Mutating a helical minibinder against a Sporomusaceae nucleotidyltransferase

The target, a predicted nucleotidyltransferase from Sporomusaceae, presented a largely helical site where aromatic and aliphatic side chains lay among charged ones. A binder had to cover the greasy patches without stripping water from charges it could not pair. All structures and binding changes here were computed, and none was measured in an experiment.

Target sequence: MAGQPAKRVGVNEVRGKILPLCQERPTIAAVFLFGSYGTCYQTQFSDIDLGVLFFPDGIPNLRGEMGLAGAFSSALGRDDVDLVIMNKAPLPLRYRIVAEGEILYEKDYVYTSDFLAATYKYFLDYNIDYRMFMAEYSRSLKEAYKVNG

Starting binder sequence: MTEKEKRKKVAKEIIEKAEAEIEKAAEYDPELREEVEEIIDAILNPELSPEEQLELIEEFNEKHKGEEKKREAIFTIVDGFFKMAVAKKMLKN

Predicted complex (target, then binder):
Amino acid sequence: MAGQPAKRVGVNEVRGKILPLCQERPTIAAVFLFGSYGTCYQTQFSDIDLGVLFFPDGIPNLRGEMGLAGAFSSALGRDDVDLVIMNKAPLPLRYRIVAEGEILYEKDYVYTSDFLAATYKYFLDYNIDYRMFMAEYSRSLKEAYKVNG
Amino acid sequence: MTEKEKRKKVAKEIIEKAEAEIEKAAEYDPELREEVEEIIDAILNPELSPEEQLELIEEFNEKHKGEEKKREAIFTIVDGFFKMAVAKKMLKN
Repeated sequence: MAGQPAKRVGVNEVRGKILPLCQERPTIAAVFLFGSYGTCYQTQFSDIDLGVLFFPDGIPNLRGEMGLAGAFSSALGRDDVDLVIMNKAPLPLRYRIVAEGEILYEKDYVYTSDFLAATYKYFLDYNIDYRMFMAEYSRSLKEAYKVNG
Repeated sequence: MTEKEKRKKVAKEIIEKAEAEIEKAAEYDPELREEVEEIIDAILNPELSPEEQLELIEEFNEKHKGEEKKREAIFTIVDGFFKMAVAKKMLKN
């Protein structure tokens, strides 16, 4: 119980620190926190994993993405911030962020909700092939390399 | 109007529009509506294991595999339920 309130404080601190950055950038539609940070699985080595959703006309190129990653790292005062551009992410990663993630910032409710709904819809159509692939892939990796975490 | 009140109003409009679209798409097949609703609830249920969810998805897809005539209605109903669920989820934040 005590650890859970402290982890909520950390999430709220992240939310507060990124808010000005998100407000200054009109192309950012939403920001999600995902991964282990702010959960019961958080460790001292957990990165801050952020998924950033952009409006269609503002999706960054590689240079813009690197600049944005630097801006988030600076705002958070950390160098362990991982950034995913959700518009470009493979569907399995988009689904993970949408299903497991927590919204830290949302600029446009309709656009964001439409993106999330579409992600779920396309994942339903995709999921049979994906899950069978990931189950076989994960099993093979565990046998060969002991991968997973 | 506060930002929270604006979000609630938009969410209500999304939900109402989605409900109307679902009802129209399922007008002649109310069992399809219920069946789609069940699979959506399963996909969004964190208490089901991924394996359990996959079994339900596979069963649903296999049952409707040869039903091309129903395919547009199924997509509309699925789309509507996901829009409703996401709208509700986003209000909690």

The 93-residue starting binder could not be placed on the target with confidence. Each mutant was made from the current lead, the best design up to that point, and compared with it. All mutations were in the binder.

Mutant 1. Glutamate 51 to leucine in helix 3, with methionine 90 to valine in helix 4, lowered computed binding. Neither this mutant nor its parent had a reliable pose, so no contact could explain the decline. The starting design remained the current lead.

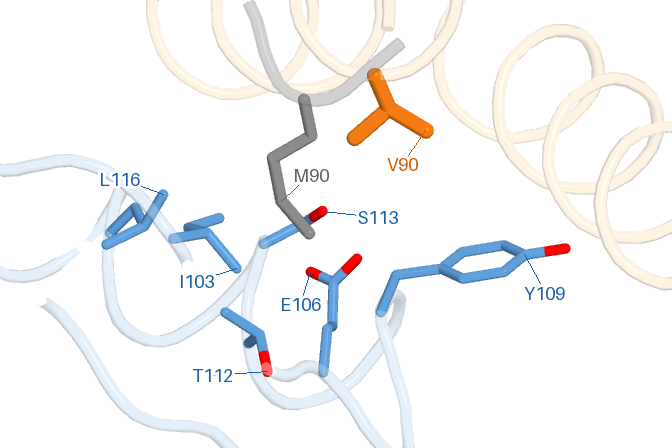
Methionine 90 to valine near target Glu106, Tyr109 and Ser113, with the old side chain in gray, the new one in orange and target residues in blue. In every panel, a dashed line is a polar contact in that particular model; the text counts only contacts that most of the models share.

Mutant 2. Asparagine 61 to tyrosine, in helix 3, was computed to be unfavorable and was set aside. The ring offered more surface to bury, but the binder still lacked a dependable pose.

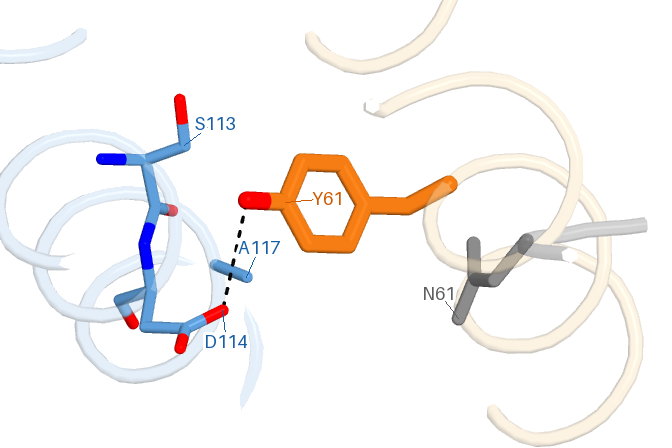
Asparagine 61 to tyrosine, with the old binder laid onto the new pose, near target Ser113, Asp114 and Ala117.

Mutant 3. When asparagine 61 to tyrosine was combined with methionine 90 to arginine, computed binding went up. A defined pose emerged, with Tyr61 against target Met132. Arg90 formed a salt bridge with target Glu106, lay against Tyr109, and hydrogen-bonded to that residue's backbone and to Ser113. Since the tyrosine alone had been unfavorable, the arginine made the difference, probably because its long chain could pack while its charged tip reached polar partners. Both mutations entered the current lead.

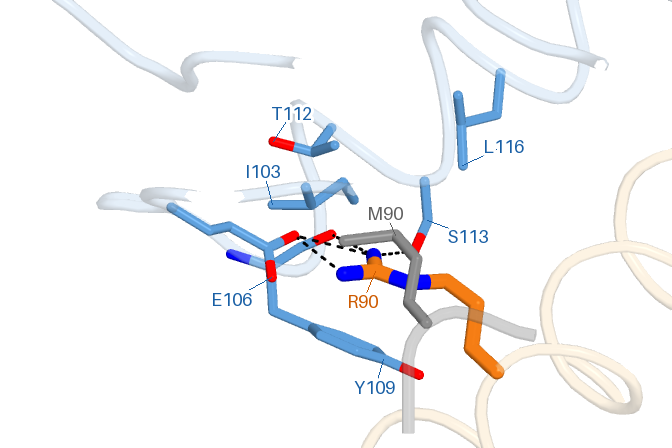
Methionine 90 to arginine, among target Glu106, Tyr109 and Ser113.

Mutant 4. Leucine 54 to methionine, in helix 3, left computed binding about the same. Leucine had rested on target Arg131, and the more flexible methionine reached Asn127 as well. Touching this extra polar residue apparently added little, and leucine stayed.

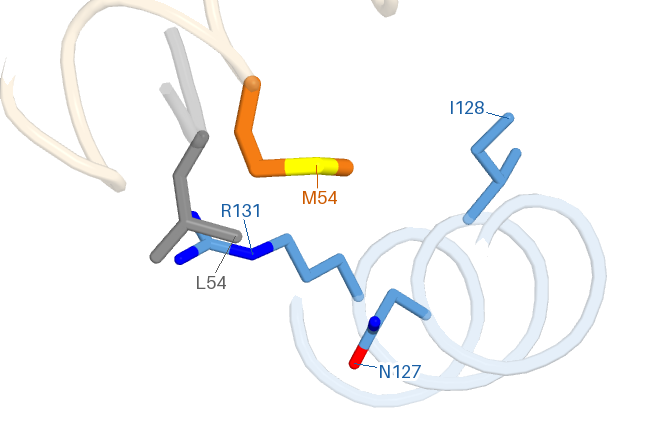
Leucine 54 to methionine, beside target Asn127 and Arg131.

Mutant 5. Valine 10 to leucine, in helix 1, was computed to be favorable and joined the current lead. Valine had met only target Tyr109, whereas leucine also reached Val110. Binder Ile14 gained contact with Tyr109, while binder Phe75 drew away from target Lys121. Leucine's longer reach and greater preference for helices plausibly improved the fit to this hydrophobic patch.

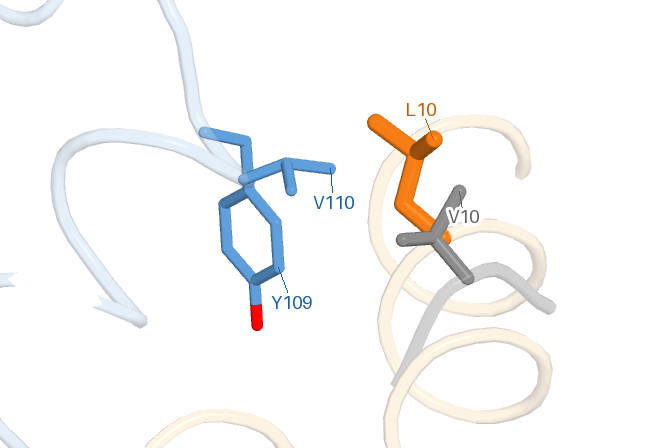
Valine 10 to leucine, beside target Tyr109 and Val110.

Mutant 6. Aspartate 79 to methionine and arginine 90 to phenylalanine, both in helix 4, sent computed binding sharply down. Asp79 had paired with target Lys121, and Arg90 with Glu106 and Ser113. Nonpolar replacements could supply neither salt bridges nor those hydrogen bonds, and the pose became uncertain. The loss could not be divided between the two mutations, and neither was kept.

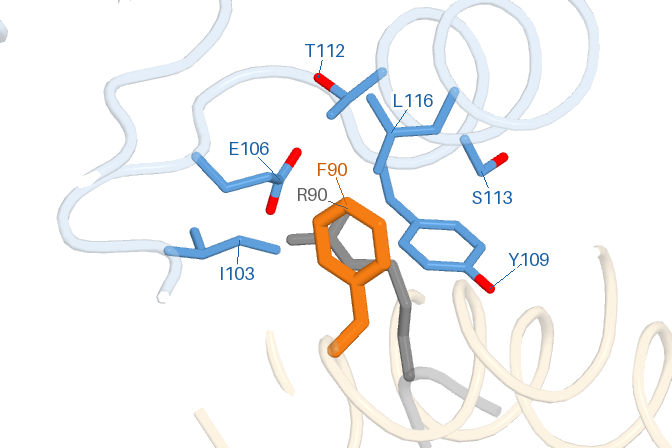
Arginine 90 to phenylalanine, near target Glu106, Tyr109 and Ser113.

Mutant 7. Arginine 7 to histidine and alanine 11 to glycine in helix 1, with phenylalanine 75 to aspartate in helix 4, raised computed binding. His7 stayed on target Tyr109 but gave up arginine's salt bridge with Glu106, and Gly11 only brushed the ring that alanine had leaned on. Phe75 had grazed target Lys121, whereas Asp75 formed a salt bridge with it. That pairing was a plausible source of the gain, though it was never tested alone. All three were carried forward.

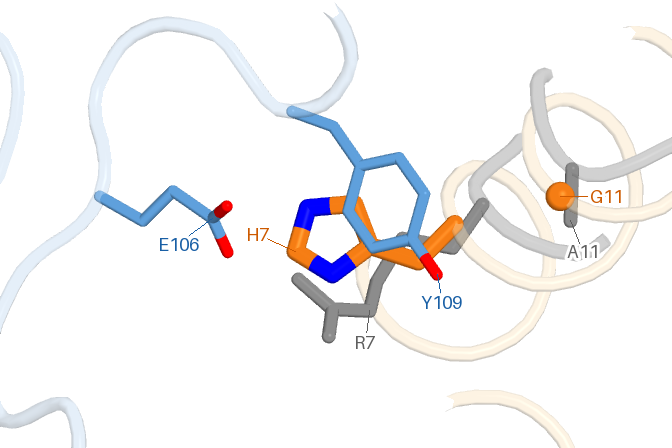
Arginine 7 to histidine and alanine 11 to glycine, near target Glu106 and Tyr109.

Mutant 8. Glutamate 47 to lysine made no appreciable difference to computed binding. Neither side chain at this loop position held a lasting contact with the target, so the reversed charge presumably faced water. Glutamate was retained.

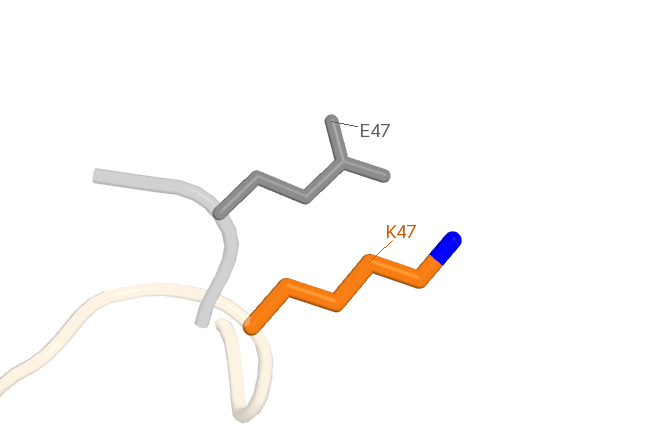
Glutamate 47 to lysine, with the old binder laid onto the new pose and no target residue close enough to draw.

Mutant 9. Glycine 11 to tyrosine in helix 1, with phenylalanine 82 to tryptophan and lysine 83 to arginine in helix 4, was computed to be strongly unfavorable. Gly11 had sat close to target Tyr109, Phe82 had nestled among Ala117, Tyr120, Lys121 and Leu124, and Lys83 had rested on Ala117. With all three enlarged, no reliable pose remained. Crowding was a reasonable explanation, although no single mutation could be blamed. The set was dropped.

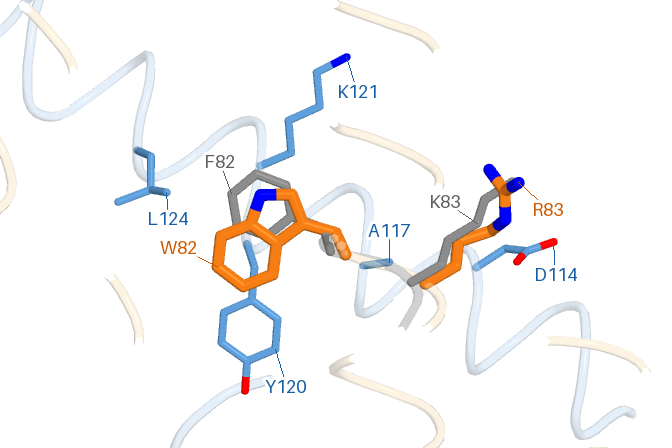
Phenylalanine 82 to tryptophan and lysine 83 to arginine, near target Ala117, Tyr120, Lys121 and Leu124.

Mutant 10. With histidine 7 to threonine, computed binding held steady. Threonine lay against target Tyr109 as histidine had, suggesting that this helix 1 position did not need a ring. The current lead kept histidine.

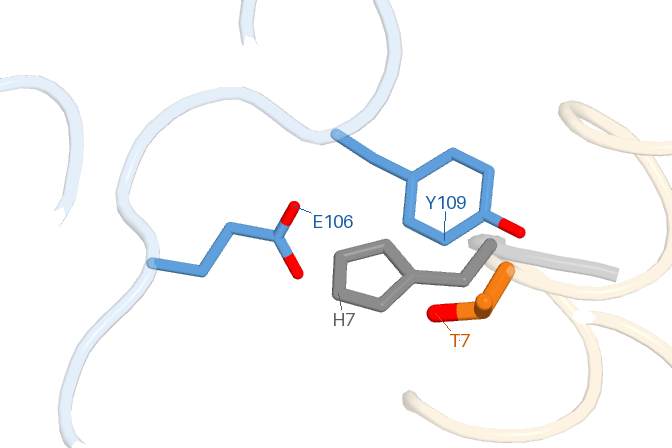
Histidine 7 to threonine, near target Glu106 and Tyr109.

Mutant 11. Isoleucine 14 to methionine, isoleucine 43 to phenylalanine and valine 86 to tyrosine, in helices 1, 2 and 4 respectively, brought computed binding down steeply. Met14 kept target Tyr109 but lost Val110, while Phe43 spread from Leu124 onto Tyr95 and Phe123. Val86 had fitted among target Ser113, Leu116, Ala117 and Tyr120. Tyr86 left the last two, reaching toward Tyr109 and Thr112 and hydrogen-bonding to Glu106. Binder Lys83 gained a salt bridge with target Asp114, but binder Arg90 lost its hydrogen bond to Ser113. The added bulk may have disturbed a close fit, and the mutant was discarded.

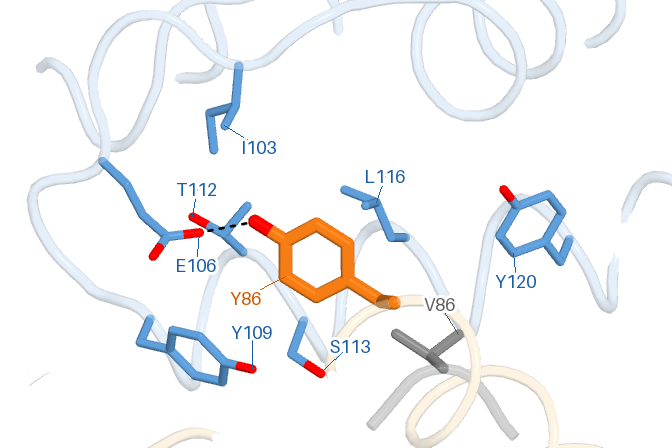
Valine 86 to tyrosine, among target Glu106, Tyr109, Ser113, Leu116 and Tyr120.

Mutant 12. Proline 50 to methionine in helix 3, with lysine 89 to alanine in helix 4, was computed to be neutral. Proline had made no persistent contact, and methionine only skimmed target Asn127. Alanine gave up lysine's faint touch on target Tyr120. Both changes appeared peripheral, and neither was adopted.

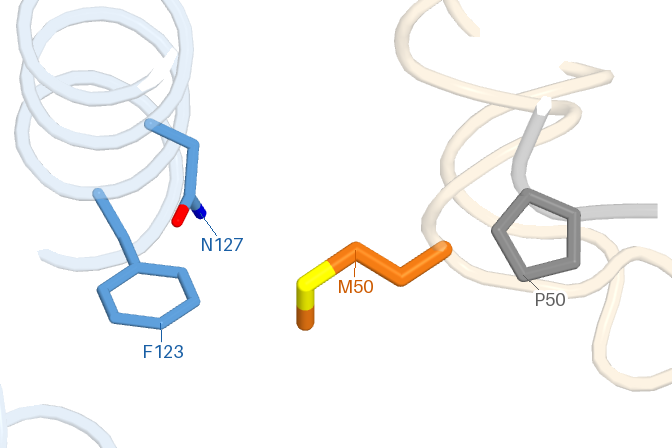
Proline 50 to methionine, with the old binder laid onto the new pose, near target Phe123 and Asn127.

Mutant 13. Histidine 7 to lysine left computed binding essentially unchanged. Lysine preserved the contact with target Tyr109 and restored a salt bridge to Glu106. That pairing seemed to be worth little here, perhaps because binder Arg90 already served the same glutamate. Histidine stayed.

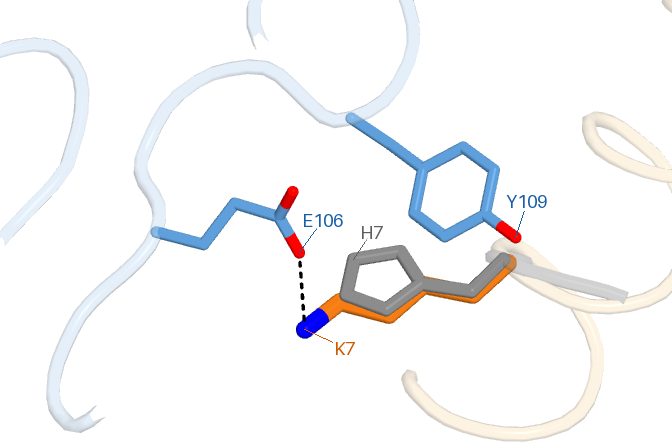
Histidine 7 to lysine, beside target Glu106 and Tyr109.

Mutant 14. Glutamate 58 to phenylalanine in helix 3, with arginine 90 to glutamate in helix 4, was computed to be highly unfavorable. Phe58 reached target Leu124, where glutamate had held no stable contact, and the packing of helix 3 rearranged. Glu90 still met target Tyr109 and Ser113 and also touched Ile103, but it put a negative charge beside Glu106. Replacing attraction with repulsion was the likeliest cause, though the second mutation left room for doubt. Both were rejected.

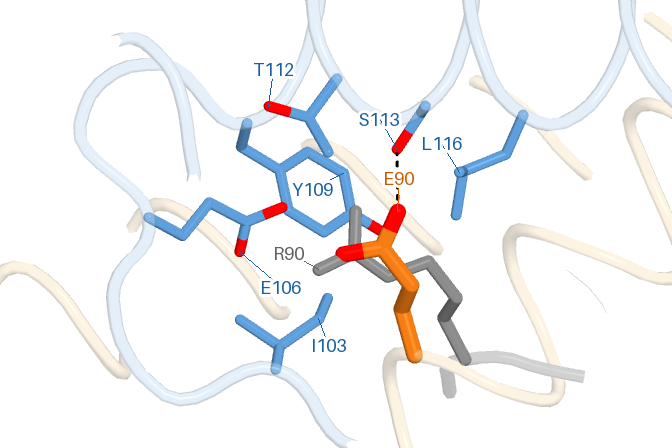
Arginine 90 to glutamate, among target Ile103, Glu106, Tyr109 and Ser113.

Mutant 15. Computed binding scarcely moved with glutamine 53 to arginine. This helix 3 position stayed clear of the target with either side chain, so the new charge found no partner there. Glutamine was retained.

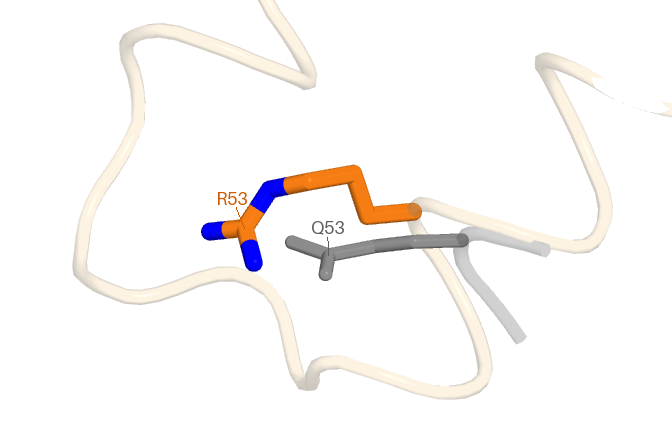
Glutamine 53 to arginine, with the old binder laid onto the new pose and no target residue within drawing range.

Mutant 16. Proline 50 to leucine drove computed binding far up and gave a new current lead. Where proline had made no lasting contact, leucine just grazed target Tyr120, too little to explain the gain. Further along helix 3, however, binder Leu54 settled on target Tyr120, and binder Glu58 and Tyr61 on Leu124. Meanwhile binder Ile43, Ile57 and Val86 lost contact with target Leu124, Ile128 and Ser113, respectively. Leucine appeared to reseat the helix on the hydrophobic surface. Simply removing proline was probably insufficient, since methionine here, alongside the mutation at 89, had brought no gain.

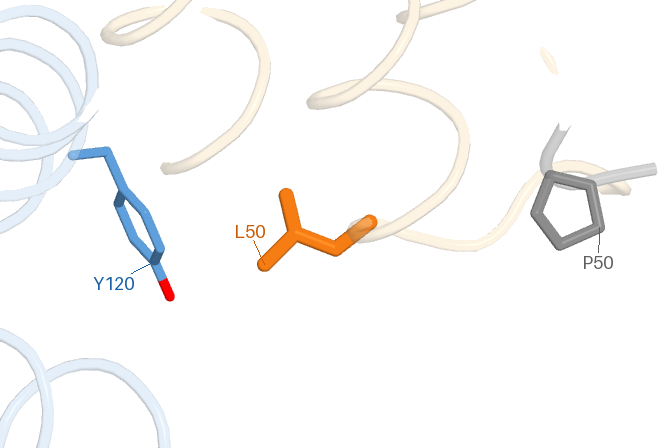
Proline 50 to leucine, with the old binder laid onto the new pose, near target Tyr120.

Mutant 17. Alanine 42 to leucine in helix 2, with methionine 84 to isoleucine in helix 4, reduced computed binding. Neither position engaged the target before or after. Yet binder Leu54 slid from target Tyr120 to Asn127 and Arg131, and binder Ile43 replaced Glu58 and Tyr61 on target Leu124. Altered packing within the binder may have undone the new seating of helix 3. The pair was not kept.

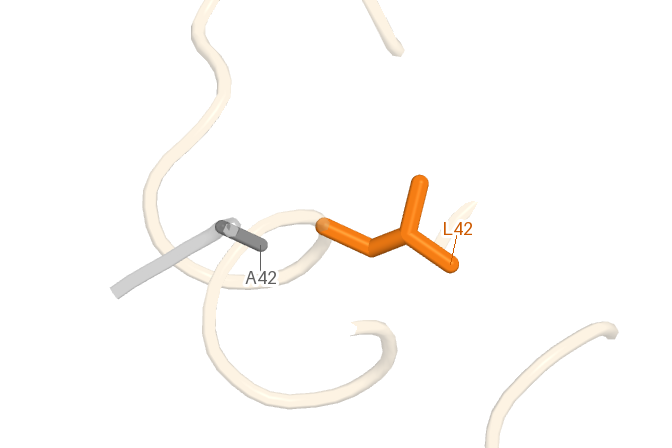
Alanine 42 to leucine, with the old binder laid onto the new pose and no target residue near enough to show.

Mutant 18. Glutamate 62 to aspartate and lysine 65 to glutamate in helix 3, with valine 86 to alanine in helix 4, caused a large fall in computed binding. Glu62 had lain on target Ile128 and formed a salt bridge with Arg131, but the shorter aspartate hardly reached either. Position 65 traded a light touch on target Ile128 for contact with Met132. Ala86 kept target Leu116 and met Ser113 but lost Ala117 and Tyr120. The pose shifted, taking binder His7, Leu10 and Ile14 off target Tyr109. Shortening two interface side chains probably contributed, though neither was tested separately. The current lead stood.

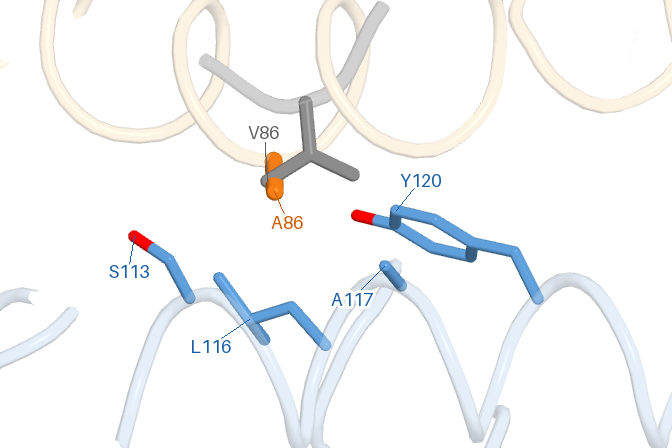
Valine 86 to alanine, among target Ser113, Leu116, Ala117 and Tyr120.

The best design overall was mutant 16, with a confidently modelled interface and computed binding far above that of the start. It carried His7, Leu10, Gly11, Leu50, Tyr61, Asp75 and Arg90 in place of the original residues.

Final binder sequence: MTEKEKHKKLGKEIIEKAEAEIEKAAEYDPELREEVEEIIDAILNPELSLEEQLELIEEFYEKHKGEEKKREAIDTIVDGFFKMAVAKKRLKN

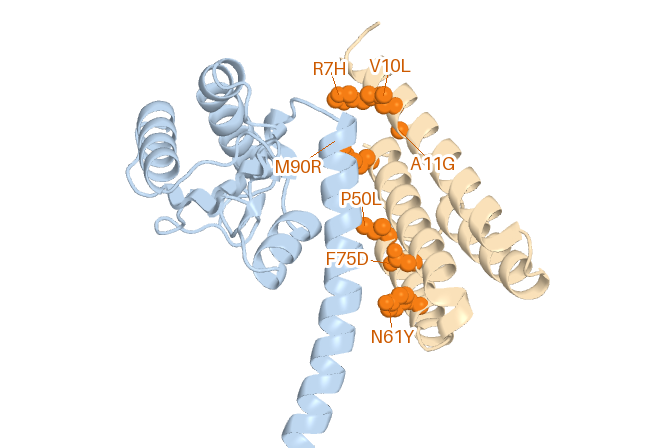
The final complex, with the target in pale blue, the binder in pale orange and the side chains that differ from the start as orange spheres.

The predictions favored hydrophobic packing along the target's helical face, bordered by complementary charges. On binder helix 4, Phe82 and Val86 covered the patch formed by target Leu116, Ala117, Tyr120 and Leu124. Arginine was favored at 90, where it paired with target Glu106 and made hydrogen bonds, and aspartates at 75 and 79 paired with target Lys121. On helix 1, Leu10 and Ile14 supplied aliphatic cover around target Tyr109 and Val110, while position 7 accepted histidine, threonine or lysine.

On helix 3, the predictions favored leucine at 50, in a pose that put Leu54 on target Tyr120. Tyr61 covered target Leu124 and Ile128 and hydrogen-bonded to Asp125, and glutamates at 58 and 62 reached target Arg131. Adding positive charge away from the interface, at 47 or 53, brought no computed benefit.

The changes to avoid were inferred from combined mutations and were therefore less certain: an acidic or nonpolar residue at 90, loss of the charge at 79, added bulk at 11, 82 or 86, and shorter side chains at 62 or 86. The predictions also argued against enlarging 42 while altering 84, even though neither touched the target.